# Designing a minibinder for a DUF433 domain-containing protein

The surface covered by the binder spanned several helices and loops of a DUF433 domain-containing protein from the Terrabacteria group. It mixed an arginine-bearing loop with acidic, aromatic and aliphatic side chains.

Target sequence: MEFTGLRKSDDRAFPEITYVRGASGELVPVLRGTRLRVQTVVIAAHKWGFSPNQIATEYDLSEAQVNDVFAFYAAHSQEIDASIAAERIIEAANL

Starting binder, 76 residues in three helices: SRKELLAKVRRQFREAIRLSNLFPVSGEYEELNETFEKIDKISSAIMLNIDLLAKYFDEFMSQIRRLERIVERLSQ

Predicted starting complex, target first:
């Protein structure tokens, strides 16, 4: 087990979502068992208008995974929206 | 074009997801984990910023066409 108090804990209400540590050390919510970030799915849905079925097909996700992403977003929208807003600003160092 | 770039980004990201899913999420695949994280971040950044660029490009072209009309009128 990793350190307590130094990482975000999974929200047990959303079994398909887990936090992982990225290369920069930040904890990021992803779909459990995949490397795909929750915010990437949210962007597809909200920015590009992908339906839940398009997301499942295009991103190779189960219905349970897609449902949990949107339920998790509804409960954690401030965190996810902040992450998306930070990403909208182009940072040359990421390239 | 914007549509062509977006289509390629979507297609390549879908392929990246397929390749990533060939191996379980595990610390033993450090290079795979880090590379997919970069791809995920870069793909999202392209998607978020290309819409903004398209909006600015449309306005830029609108003002160019306006400038052309102004110069045409002044040249009469």
């Amino acid at each position: 087990m990793e350190f307590t108090g130094l990482r975000k804990s999974d929200d047990r209400a959303f079994p398909e979502i887990t936090y992982v540590r990225g290369a920069s050390g930040e904890l990021v919510p992803v779909l459990r068992g995949t490397r795909l970030r929750v915010q990437t799915v949210v962007i597809a849905a909200h920015k590009w208008g992908f339906s839940p079925n398009q997301i499942a097909t295009e991103y190779d996700l189960s219905e349970a995974q897609v449902n949990d992403v949107f339920a998790f977003y509804a409960a954690h929208s401030q965190e996810i929206d902040a992450s998306i807003a930070a990403e909208r600003i182009i940072e040359a160092a990421n390239l | 074009s914007r549509k062509e770039l977006l289509a390629k980004v979507r297609r390549q990201f879908r392929e990246a997801i397929r390749l990533s899913n060939l191996f379980p999420v595990s610390g033993e695949y450090e290079e795979l984990n880090e590379t997919f994280e970069k791809i995920d971040k870069i793909s999202s950044a392209i998607m978020l910023n290309i819409d903004l660029l398209a909006k600015y490009f449309d306005e830029f072209m609108s003002q160019i066409r306006r400038l052309e009309r102004i110069v045409e009128r002044l040249s009469q």

All structures and outcomes here came from computer prediction, with nothing measured in the laboratory. Each trial mutated the binder and was compared with the baseline, the best design up to that point.

## The first loop and outward-facing helix positions

Trial 1 made F23N in the loop after helix 1, where the backbone of F23 hydrogen-bonded to target R35. The variant was predicted to bind worse, and the model could not place it reliably. Asparagine offers the same backbone groups, so the ring may have helped shape the loop.

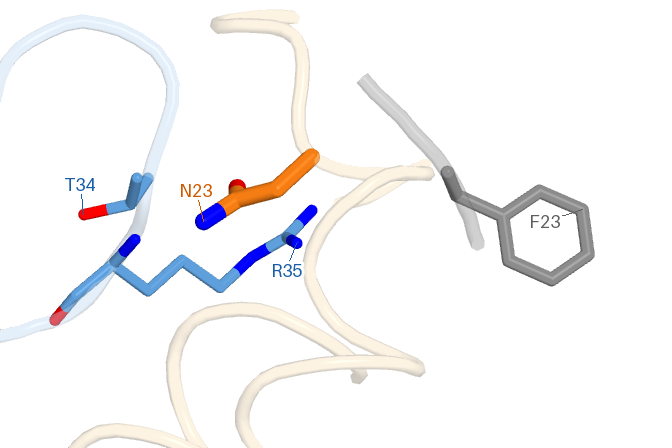
F23N overlaid on the earlier pose near target T34 and R35, with the old side chain gray, the new one orange and target residues blue. Dashes in these pictures mark polar contacts in a single prediction; the discussion ignores those that don't recur across predictions.

Trial 2 paired R14K/K38I. R14 in helix 1 rested against target E58, while K38 in helix 2 had no lasting contact. The pair was predicted to be harmless but no help, and was not kept. K14 preserved the positive charge and the packing on E58, and I38 stayed off the target.

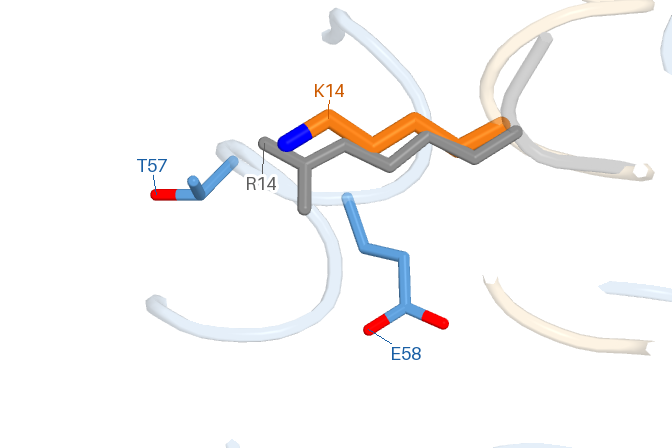
R14K beside target T57 and E58.

Trial 3 made Q63E at a helix 3 position away from the interface. The variant was more likely to bind, by the model, and became the baseline. E63 made no steady contact either. Elsewhere, binder M47 shifted from target W48 to I43 and A44, and binder N21 lost its hydrogen bond to target D60. These changes did not clearly explain the gain.

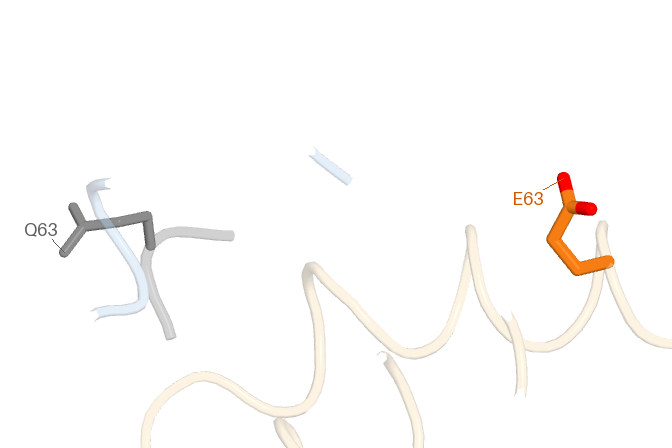
Q63E, with the old binder laid onto the new pose and no target residue close enough to draw.

## The second loop and the faces of helices 1 and 2

Trial 4 made N49Y in the loop after helix 2, where N49 lay against target I90. Predicted binding was essentially unchanged, and the baseline stayed. Y49 reached target L95 instead, while binder M47 returned to target W48 and binder L48 left target E87. The new packing apparently just replaced the old.

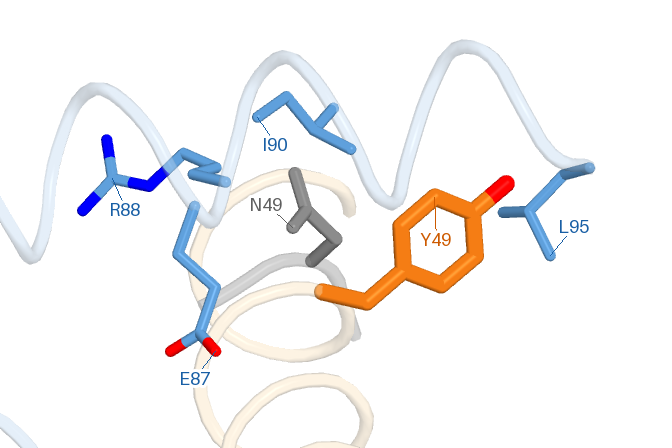
N49Y among target E87, R88, I90 and L95.

Trial 5 combined F13Y/S20R in helix 1. F13 sat against target L36, T40 and Y59, and S20 hydrogen-bonded to target R35. The pair was predicted to boost binding greatly and was adopted. Y13 kept the same partners, while R20 put a positive charge close to R35. Binder V25 gained a backbone hydrogen bond to that arginine as F23 and P24 lost theirs. Tyrosine, with a polar tip for a partly polar patch, seemed the likelier contributor, but neither mutation was tried alone.

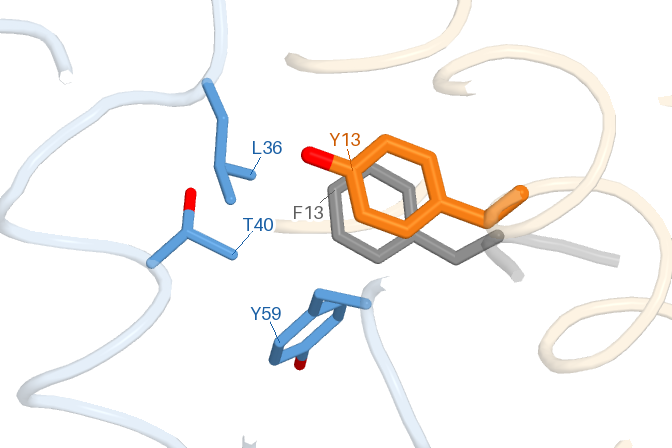
F13Y against target L36, T40 and Y59.

Trial 6 made K41E/L48I in helix 2. K41 only grazed target R37 and E87, whereas L48 packed against target I43, E87 and R88 and made a backbone hydrogen bond to K47. The model rated the pair harmful to binding. I48 retained only I43 and R88, and E41 brushed E87. A poorer fit of the β-branched isoleucine, or repulsion between the glutamates, could have been responsible.

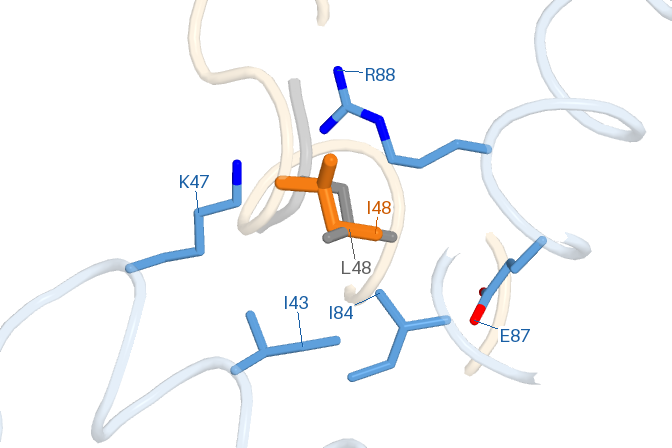
L48I among target I43, K47, I84, E87 and R88.

## Around target E58

Trial 7 made R10S/R18P/L52D. In helix 1, R10 formed a salt bridge with target E58 and R18 had no regular partner; in helix 3, L52 touched target L95. This variant was predicted to bind far worse and had no dependable pose. Each mutation was suspect: serine removed a charge pair, proline tends to break helices, and aspartate replaced a hydrophobic contact with a charge.

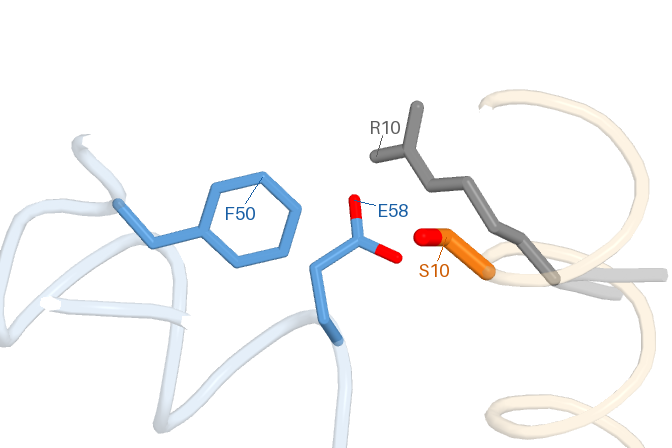
R10S near target F50 and E58.

Trial 8 made R14K alone, with R14 still leaning on target E58. The mutation was predicted to be neutral and was not retained. K14 kept that packing and added a hydrogen bond to the backbone of target T57. Either long, basic side chain seemed to suit this acidic edge.

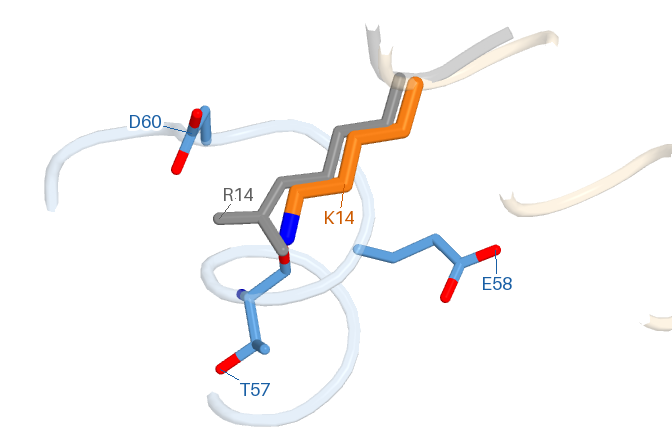
R14K near target T57, E58 and D60.

Trial 9 made R10Y, replacing the arginine paired with target E58. The design became much less likely to bind, by the model, which found no convincing placement for it. This single mutation showed that position 10 mattered, probably because a neutral, rigid ring could not replace the arginine's charge and reach.

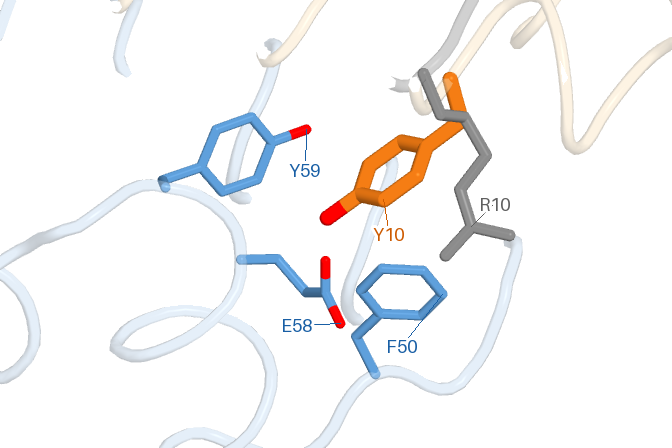
R10Y near target F50, E58 and Y59.

## Across the interface, from target R35 to E91

Trial 10 combined R14K/R20S/A45Y. R14 touched target E58, R20 lay near the like charge of target R35, and A45 in helix 2 touched target E91. Together they were predicted to be helpful, and all three entered the baseline. K14 added the T57 backbone bond and a salt bridge to target D60, and Y45 spanned target E87 and E91. S20 packed against R35, and binder S20, F23 and P24 regained backbone hydrogen bonds to it. Since R14K alone had been neutral, relief of repulsion or the larger surface of Y45 probably contributed, though neither was isolated.

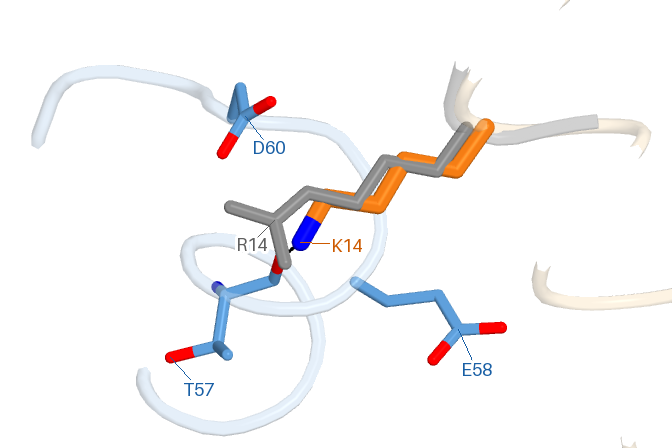
R14K alongside target T57, E58 and D60.

Trial 11 made Y13A/L52M. Y13 covered target L36, T40 and Y59, and L52 now lay against target E91. Predicted binding diminished sharply, and no trustworthy complex emerged. Losing the ring probably left a gap at the interface, although the conservative change to methionine could not be cleared.

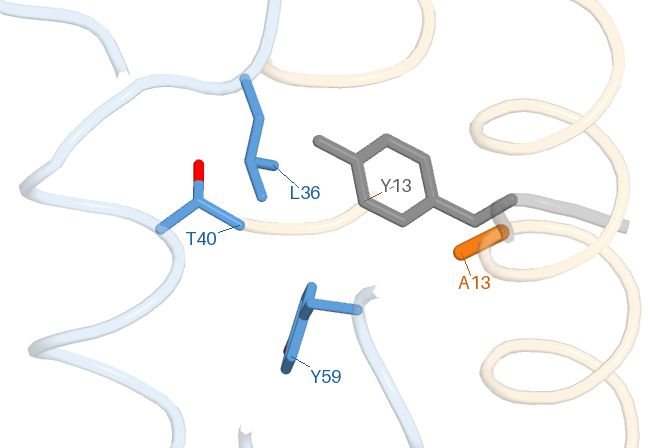
Y13A facing target L36, T40 and Y59.

Trial 12 made Y56H in helix 3, where Y56 both packed against and hydrogen-bonded to target E91. The swap was predicted to make little difference, so tyrosine stayed. H56 lost the packing but kept the hydrogen bond, suggesting that a donor mattered more here than ring size.

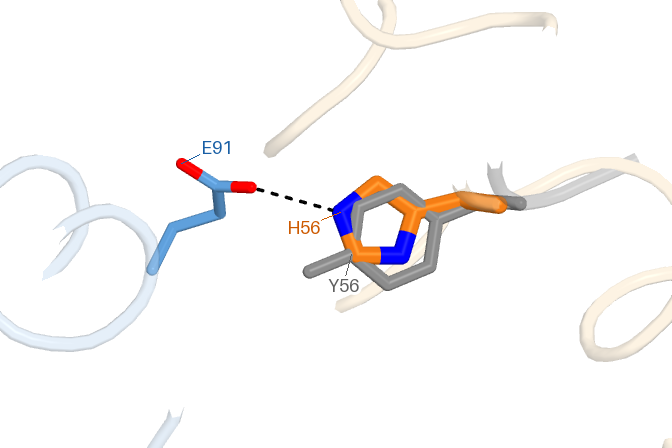
Y56H next to target E91.

Trial 13 made S20G/L48E/L52I. S20 engaged target R35, and L52 touched target E91. L48 nestled among target I43, I84 and R88, with backbone hydrogen bonds to K47 and R88. The combination was predicted to be very harmful, and its position on the target was uncertain. A charge in the largely hydrophobic site of L48 was a plausible cause, but glycine could also have loosened helix 1.

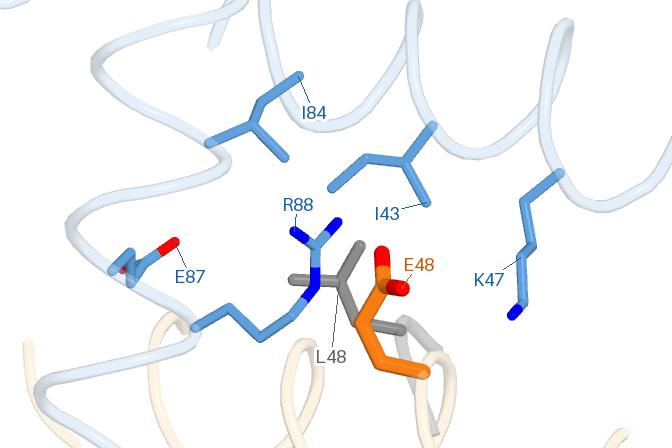
L48E among target I43, K47, I84, E87 and R88.

## The aromatic contacts and their neighbors

Trial 14 made Y13F/Y45A/Y56F. Y13 lay on target L36, T40 and Y59, Y45 on target E87 and E91, and Y56 hydrogen-bonded to E91. The variant was predicted to bind much worse. F13 kept its partners, but A45 hardly reached E87 and F56 lost steady contact. Binder K14 also lost its bonds to target T57 and D60. The weakened hold around E91 offered one explanation, and the missing hydroxyl at position 13 another.

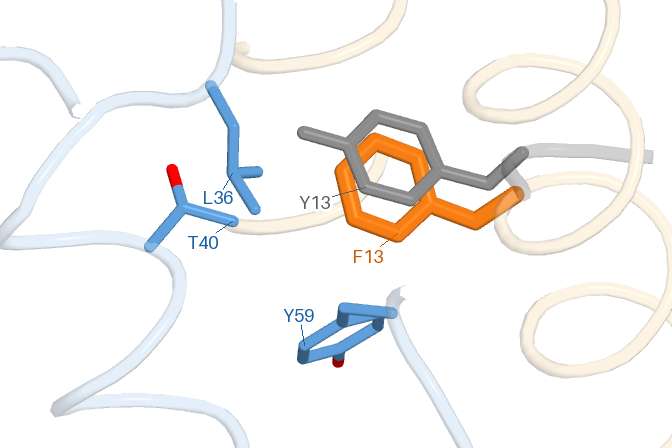
Y13F against target L36, T40 and Y59.

Trial 15 paired R10K/F36D. R10 touched target F50 and paired with E58, while F36 in helix 2 lay against target R35. By the model, binding became far less likely, with no reliable pose. Aspartate might seem a good partner for arginine, but it removed a broad packing surface. The shorter lysine may also have served E58 poorly.

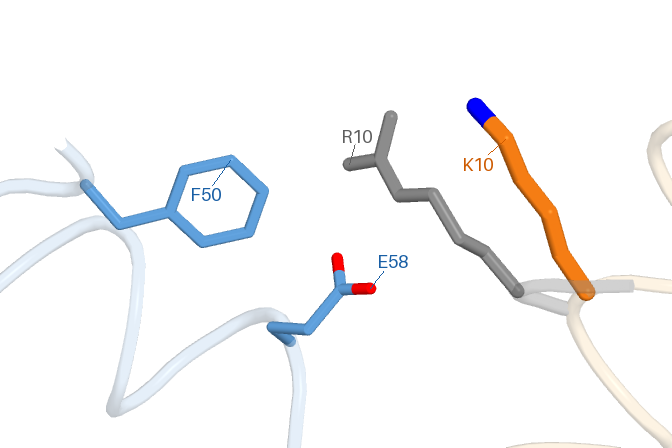
R10K overlaid on the earlier pose near target F50 and E58.

Trial 16 made F36L/Y45H, altering the rings against target R35 and against target E87 and E91, respectively. The pair was predicted to diminish binding severely, and the model could not settle on a complex. Both replacements were smaller, so lost packing at either site may have been to blame.

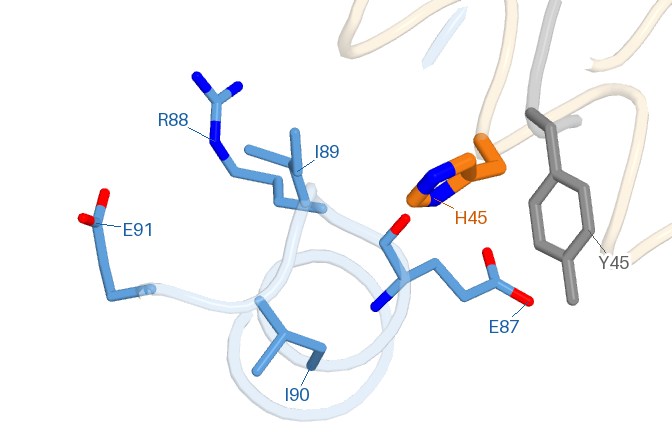
Y45H near target E87, R88, I90 and E91.

Trial 17 made Y45F/Y56D at the two tyrosines touching target E91. This design, too, was predicted to bind far worse and lacked a credible pose. D56 would have brought a negative charge toward the glutamate in place of a donor. Any separate cost of losing the Y45 hydroxyl remained unknown.

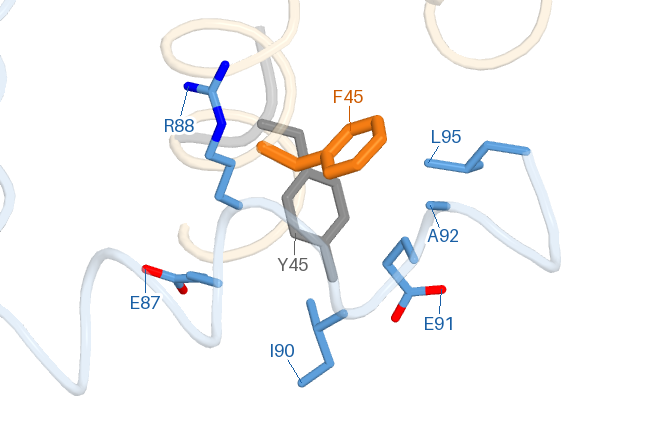
Y45F near target E87, I90, E91 and L95.

Trial 18 made Y45R/L52F/Y56D, changing three residues that packed against target E91. The set was predicted to be strongly harmful. R45 formed a salt bridge with E91 but no longer covered target E87. F52 and D56 made no lasting contact, and binder K55 lost its own salt bridge to E91. The new charge pair apparently could not offset those losses.

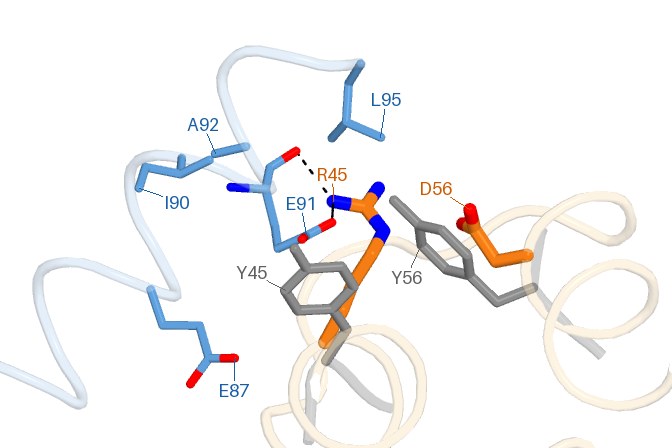
Y45R/Y56D near target E87, I90, E91 and L95.

## The whole interface

The best design came from trial 10 and carried F13Y/R14K/A45Y/Q63E, with position 20 back to serine. It had a confidently modelled interface and was predicted to bind far better than the starting binder.

Final sequence: SRKELLAKVRRQYKEAIRLSNLFPVSGEYEELNETFEKIDKISSYIMLNIDLLAKYFDEFMSEIRRLERIVERLSQ

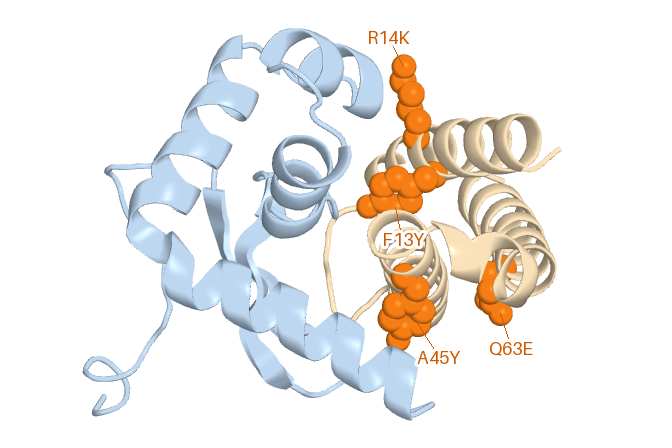
The final complex, with the target pale blue, the binder pale orange and side chains that differ from the start as orange spheres.

On helix 1, the predictions favored arginine at position 10 against target E58, tyrosine at 13 over target L36, T40 and Y59, and either lysine or arginine at 14. Target R35 was best served by serine at binder position 20, backbone hydrogen bonds from the following loop, and phenylalanines at 23 and 36. Binder L48 suited the site between target I43, I84 and R88. Around target E87 and E91, the model favored tyrosine at 45, leucine at 52 and a donor such as tyrosine or histidine at 56. Glutamate at 63 helped without touching the target.

The predictions argued against shrinking the interface rings at 13, 36 and 45, removing the charge at 10, or placing acids at 36, 48, 52 or 56. Most of these preferences came from combined mutations, so they were less certain than those for R10, F23 and E63.